Engineer: The target is the thiol:disulfide interchange protein from Niveibacterium.

Target sequence: MNRRDLIKQLASFAALAAVTSPALAQKALQVGKDFRAINPAQPTESGDRVEVIEFFSFGCPHCHELEPSVAGWVKRLPKDVLFRRIPITFNRDAWAVLAKMYLTYEVMGETEKMVPLTFSAVHNDHVPLEDEAARNAWLQKSGINVAKFNENFRSFSVGSKLQRATQVAAAYQIQGVPTMVVDGKFMTAPSMTNSLDGTLVVVDQLIARARTERGRK

Starting minibinder: QRRVVLTYFFGDGELELTRDEAEEFFEEYKEYLRRRGKRFEPFDLDDPEDLQAMFASYAYSFIQWRRRRRQ

The two are predicted to dock like this:
Amino acid sequence: MNRRDLIKQLASFAALAAVTSPALAQKALQVGKDFRAINPAQPTESGDRVEVIEFFSFGCPHCHELEPSVAGWVKRLPKDVLFRRIPITFNRDAWAVLAKMYLTYEVMGETEKMVPLTFSAVHNDHVPLEDEAARNAWLQKSGINVAKFNENFRSFSVGSKLQRATQVAAAYQIQGVPTMVVDGKFMTAPSMTNSLDGTLVVVDQLIARARTERGRK
Amino acid sequence: QRRVVLTYFFGDGELELTRDEAEEFFEEYKEYLRRRGKRFEPFDLDDPEDLQAMFASYAYSFIQWRRRRRQ
């Protein structure tokens, strides 16, 4: 071995160490610790875009705690990523009402405004949104057209969307909320990563992996 | 006799719970919420689907509670 080969090896180690400085200090993903593969993989509804689904409920305290971080994260998503939410009921009547409220907001194009307000109503103000009179009074104060809301809320279309949401959650074998699913292939959650905000870091890493598996860079 | 009523999947494996273990978690978590003025929705511990739904609702808190027990 000549001196040039040894010097190149030492320079390579020094360069790798410099490149791994704090700006690149992301923990490597560990299968079974940071995420699980979904088996069987599920079809996406995102066409050419990488799909990210948040399974959530307005009734979930940790979903509420995560929501501001998700809102900021969504605003920074690249164009090749589709984010959507699927509401979960776990067969609880109160959560079924909350799920229908989300689906109604979605049909009305009101989710950006109403998602944070509805979380706050449940967790900060303790509004009993499962009660129709309390819900209608709260919706009125929030600036939602209550008649239009109730027309959609009671519609066969929203009922069908709830049934589909339940079918999708069952196909993914969702056992807790919040749970993030990437491209029908990978599942992660704060219960797996042991961090609310750290879960979004894992999601970003899984998006990059999904791009590679789709043949993208 | 150990009778498993719930199985959860989490980062490094799965956890199986008896009814008594599930009851212990929910009594502790109810008291935690009560001290903070938070509402805990009632459920039926003897209904396996309701029990699973309740653990699914509090999965992150459950994992943190379990970590404390292992210490």

Analyst: All structures and binding effects here are computed predictions, not laboratory measurements.

Engineer: What does swapping binder glutamine 64 to tyrosine, in helix 2, do?

Analyst: It gives a predicted loss, so the starting design remains our reference. Gln64 hydrogen-bonds to target Asn194, whereas the tyrosine design cannot be placed reliably. The rigid ring may fit poorly where a flexible amide did.

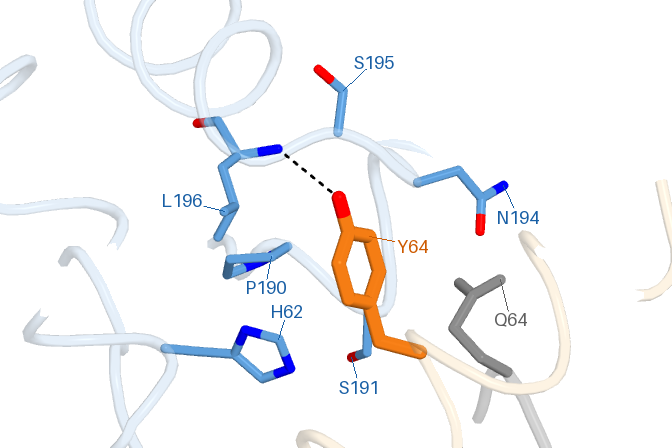
Glutamine 64 to tyrosine near target Asn194, with the old side chain gray, the new orange and target residues blue. Only one of the repeated predictions is pictured each time, with dashes for its possible hydrogen bonds; a bond that most other predictions lack is treated as absent in the text.

Engineer: And tyrosine 8 to tryptophan in strand 1, with aspartate 12 to asparagine in a loop?

Analyst: The calculation disfavors the pair, and neither is kept. Tyr8 grazed target Gln175, and Asp12 shared a backbone hydrogen bond with target Gly32. The new pose is uncertain, and neither swap can be singled out.

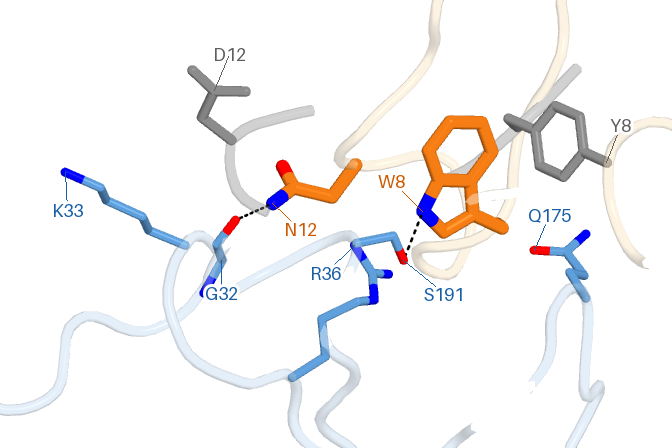
Tyrosine 8 to tryptophan and aspartate 12 to asparagine, near target Gly32 and Gln175.

Engineer: What about phenylalanine 9 to arginine in strand 1, plus tyrosine 60 to phenylalanine in helix 2?

Analyst: That is a predicted gain, and both enter the reference. Arg9 still lies against target Arg36, despite their like charges, but loses the packing on target Gln175. Phe60 keeps target His62, Pro190, Asn194 and Leu196 and adds Ser195. This partly nonpolar patch may prefer a ring without a hydroxyl, though either swap could be responsible.

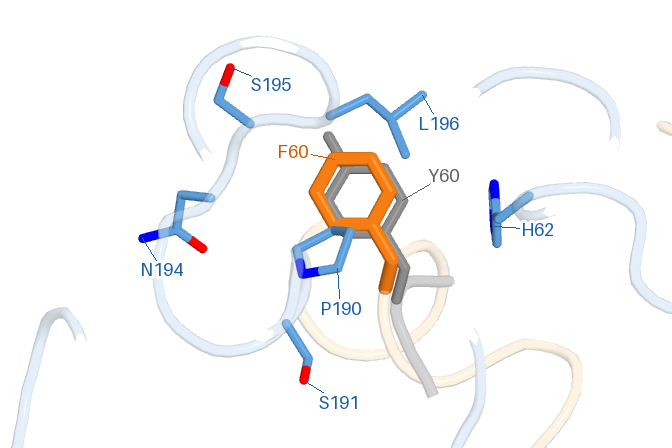
Tyrosine 60 to phenylalanine among target His62, Pro190 and Leu196.

Engineer: How do glycine 11 to tyrosine, in a loop, and methionine 54 to aspartate, in helix 2, fare?

Analyst: They bring a large predicted loss and are dropped. Gly11 brushed target Gly32, Arg36 and Met192, and Met54 brushed target Arg92; afterward, no dependable pose emerges. A crowded loop or aspartate's poor helix propensity could contribute.

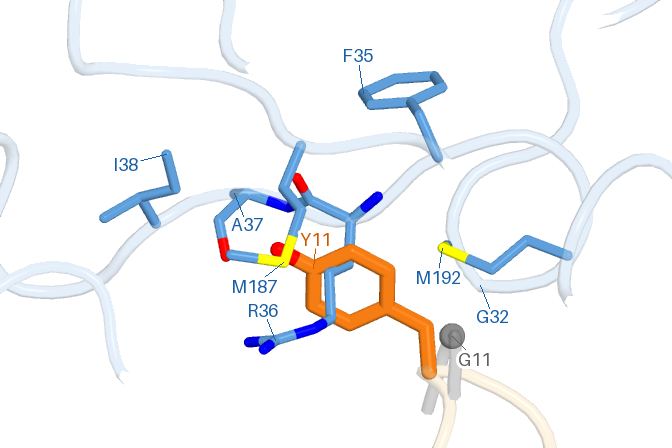
Glycine 11 to tyrosine, overlaid on the earlier pose, near target Gly32, Arg36 and Met192.

Engineer: What follows from glycine 37 to valine, in the loop after helix 1?

Analyst: The predicted effect is strongly negative, so glycine stays. Its backbone hydrogen-bonded to target His126, while the valine design has no trustworthy placement. The loop may need a shape that a branched residue resists.

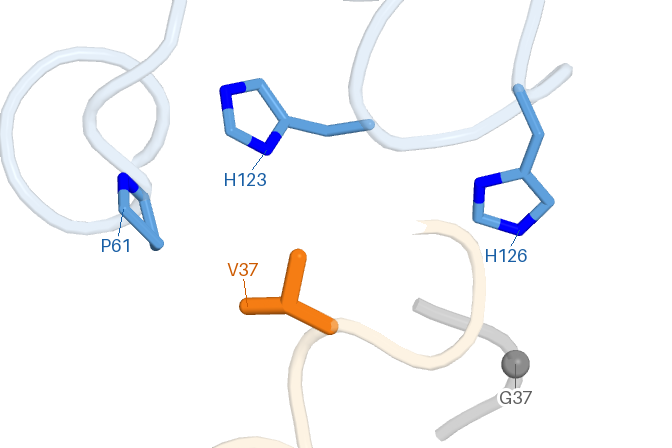
Glycine 37 to valine, overlaid on the earlier pose, near target His123 and His126.

Engineer: And serine 61 to asparagine, in helix 2?

Analyst: It is predicted to diminish binding and is discarded. Ser61 hydrogen-bonded to target His62 through both backbone and side chain. With asparagine the pose is unclear; perhaps the longer amide cannot match the hydroxyl's geometry.

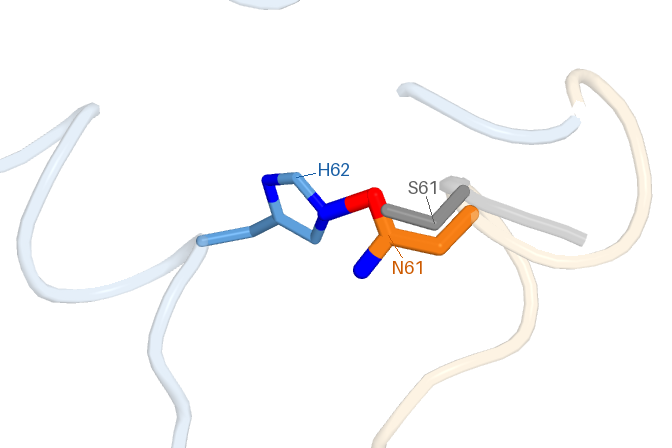
Serine 61 to asparagine beside target His62.

Engineer: What does alanine 59 to leucine do in that helix?

Analyst: Predicted binding is about unchanged, and alanine stays. Leucine turns a light touch on target Ser191 into packing, and binder Thr7 gains a backbone hydrogen bond to target Gln175. Possibly offsetting this, binder Gly37 and Ala53 lose their contacts with target His126 and Phe90, respectively.

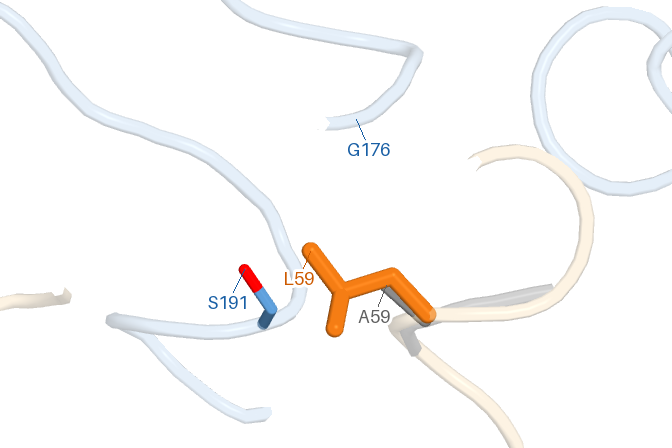
Alanine 59 to leucine near target Gly176 and Ser191.

Engineer: Suppose aspartate 12 to asparagine comes with alanine 56 to tryptophan, in helix 2?

Analyst: The predicted effect is neutral, so neither carries forward. Asn12 preserves the packing and backbone bond with target Gly32. Trp56 still rests on target Phe90, but exchanges the backbone bond with target Val177 for packing and a hydrogen bond at target Gln175, perhaps an even trade.

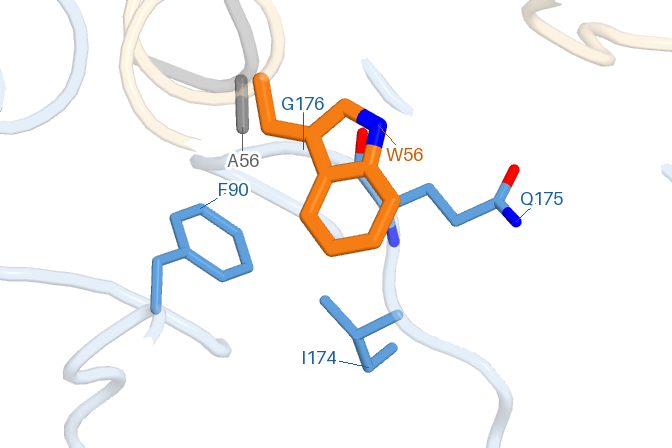
Alanine 56 to tryptophan near target Phe90 and Gln175.

Engineer: How about lysine 38 to arginine, in the loop after helix 1?

Analyst: The calculation has no real preference, and the reference stands. Lysine skimmed target His64, His123, Asn124 and His126. Arginine keeps the positive charge and hydrogen-bonds to His64, while binder Arg9 loses its packing against target Arg36.

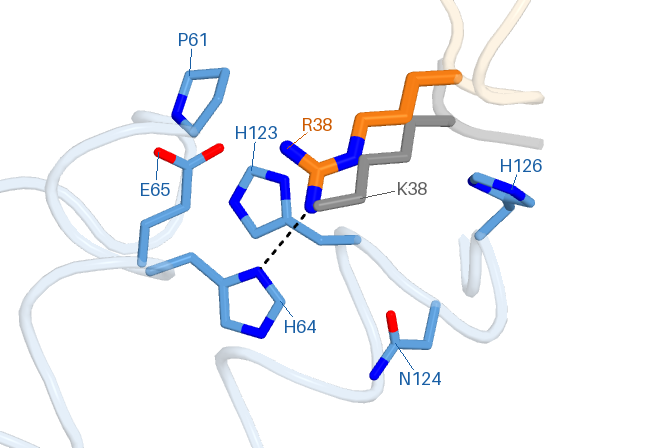
Lysine 38 to arginine near target His64, His123 and His126.

Engineer: And binder serine 57 to methionine, in helix 2?

Analyst: This is a large predicted gain and becomes the reference. Serine packed only against target Trp95; methionine also reaches the target's Ser57, Gly59 and Cys60. Its long, flexible, nonpolar side chain plausibly fills space that serine left empty. Elsewhere, target Arg92 gains a backbone hydrogen bond with binder Pro42 and a salt bridge with binder Asp50, and binder Met54 settles against Trp95. Binder Arg9 and Phe60 give up packing on target Arg36 and Ser195, respectively.

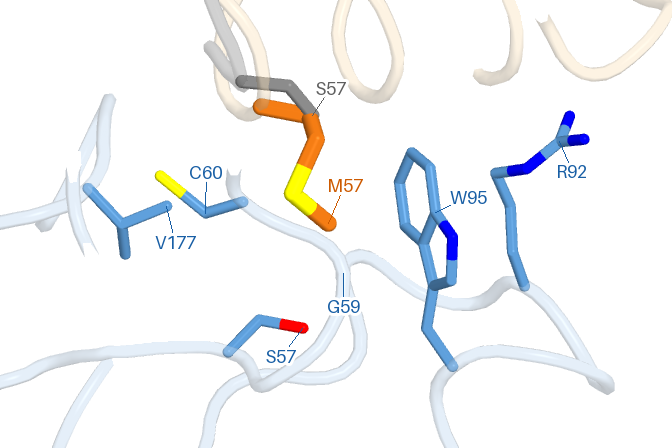
Binder serine 57 to methionine among target Ser57, Gly59, Cys60 and Trp95.

Engineer: What happens with arginine 19 to glutamate in helix 1 and isoleucine 63 to leucine in helix 2?

Analyst: They are predicted to diminish binding greatly, and both are dropped. Position 19 has no lasting target contact either way, and Leu63 meets target Ser191 as isoleucine did. The contacts don't explain this result.

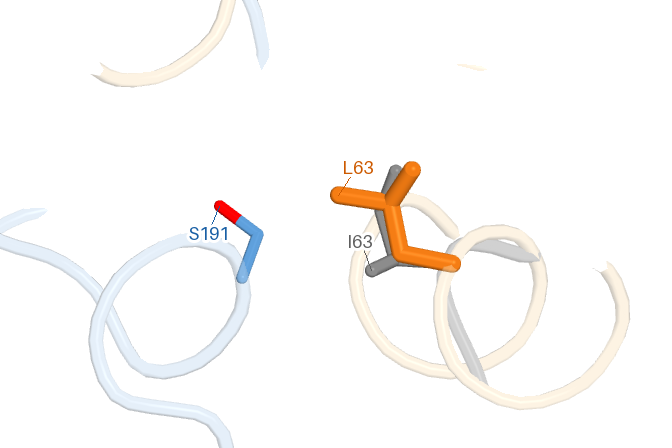
Isoleucine 63 to leucine beside target Ser191.

Engineer: What about phenylalanine 10 to tyrosine in strand 1, glutamate 14 to aspartate in strand 2, and methionine 57 to serine?

Analyst: The calculation strongly disfavors this design, so the reference holds. Position 10 only grazes the target, and 14 makes no stable contact. Binder Ser57 retains just target Trp95. Binder Gly37, Glu41 and Pro42 lose hydrogen bonds to target His126, Trp95 and Arg92, respectively, although Phe60 regains target Ser195. Removing methionine is the likeliest cause, given its earlier effect alone, but the other swaps may contribute.

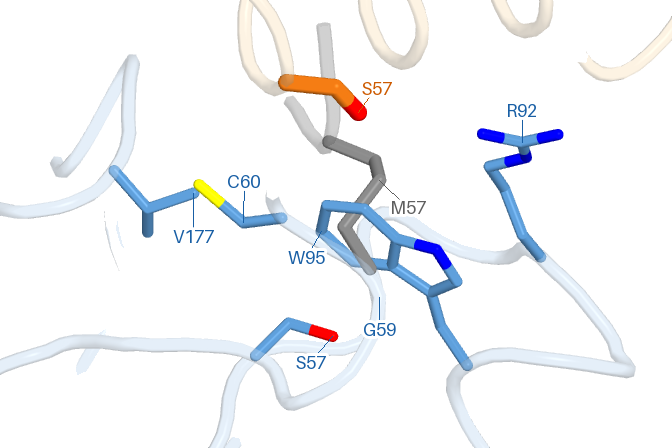
Binder methionine 57 to serine near target Gly59, Cys60 and Trp95.

Engineer: And arginine 9 to lysine, with arginine 67 to isoleucine in helix 2?

Analyst: Predicted binding stays about level, and neither is adopted. Lys9 keeps a backbone hydrogen bond to target Gln175 without the close like-charge approach to target Arg36. Arg67 hydrogen-bonded to target Ser191 and Asn194 and packed against the latter; isoleucine merely brushes Asn194. Reduced repulsion might balance the lost bonds.

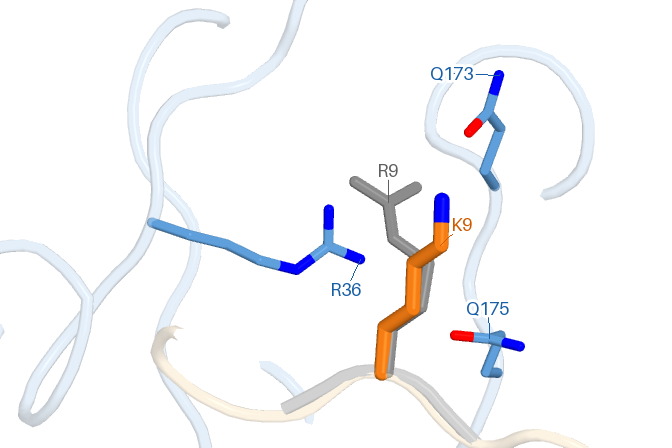
Arginine 9 to lysine near target Arg36 and Gln175.

Engineer: What does lysine 38 to tyrosine do?

Analyst: It makes little predicted difference, leaving the reference as it is. Lys38 there hydrogen-bonds to the backbone of target His123 and lies against target His126. Tyrosine's ring packs against both histidines but loses that bond.

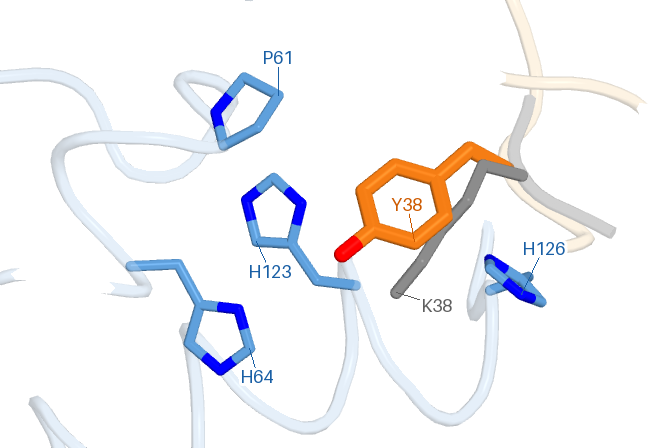
Lysine 38 to tyrosine near target His123 and His126, with the old binder overlaid on the new pose.

Engineer: And phenylalanine 10 to tyrosine, lysine 38 to tyrosine and alanine 59 to serine together?

Analyst: They are predicted to boost binding, and all three are kept. Tyr38 packs against target His123 and His126 and now hydrogen-bonds to His123. Tyr10 grazes target Gly32, Ser191 and Met192 as phenylalanine did, while Ser59 lightly touches target Val177 as well as Gly176. Binder Arg9 regains packing on target Arg36, and binder Asp12 loses its backbone bond to Gly32. Since Tyr38 alone was neutral, the gain seems to need at least one of the other swaps.

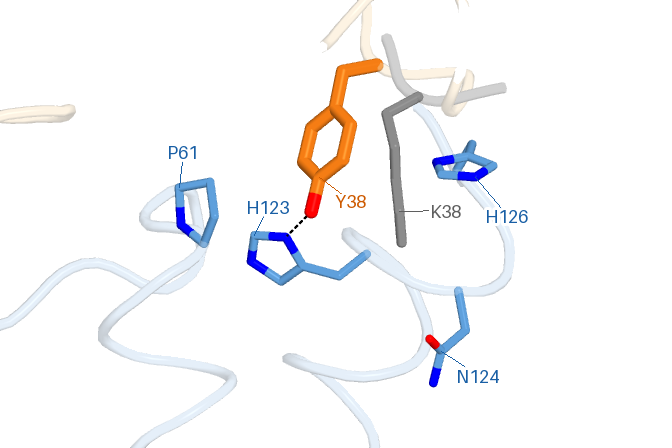
Lysine 38 to tyrosine near target Pro61, His123 and His126.

Engineer: Which design comes out best overall?

Analyst: That one, with a large predicted gain over the start and a confidently modelled interface. It carries Arg9, Tyr10, Tyr38, Met57, Ser59 and Phe60.

Final sequence: QRRVVLTYRYGDGELELTRDEAEEFFEEYKEYLRRRGYRFEPFDLDDPEDLQAMFAMYSFSFIQWRRRRRQ

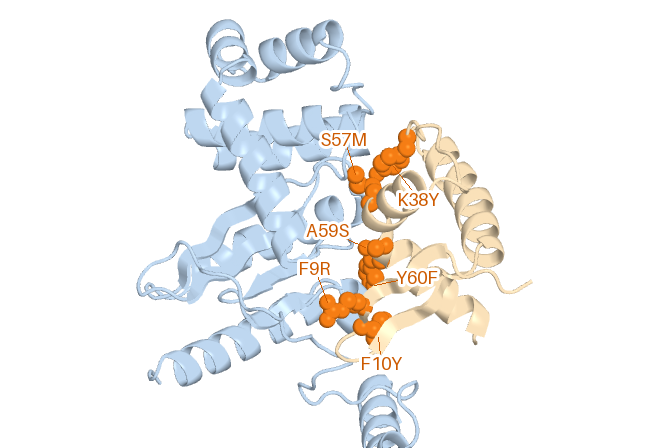
The final complex, with the target pale blue, the binder pale orange and side chains that differ from the start as orange spheres.

Engineer: So what does this target want from a binder?

Analyst: The predictions favor an interface built on helix 2. The clearest preference is for a long nonpolar side chain, methionine, at binder position 57, reaching target Cys60 and Trp95. Around it, they favor an aromatic ring at 60 against target His62, Pro190 and Leu196, and a small hydroxyl at 61 for His62. Binder Asp50 pairs with target Arg92, and binder Ala56 shares a backbone bond with target Val177.

Beyond that helix, strand 1 hydrogen-bonds to target Gln175, and binder Arg39 forms a salt bridge with target Glu130. Position 38 tolerates lysine, arginine or tyrosine beside the target's histidines, with tyrosine favored only in combination.

The calculations argue against valine at binder position 37, serine at 57, asparagine at 61 and tyrosine at 64. They also disfavor Trp8 with Asn12, Tyr11 with Asp54, and Glu19 with Leu63, though those are judged only as pairs. Extra bulk at 56 or 59 rearranges contacts without a predicted gain.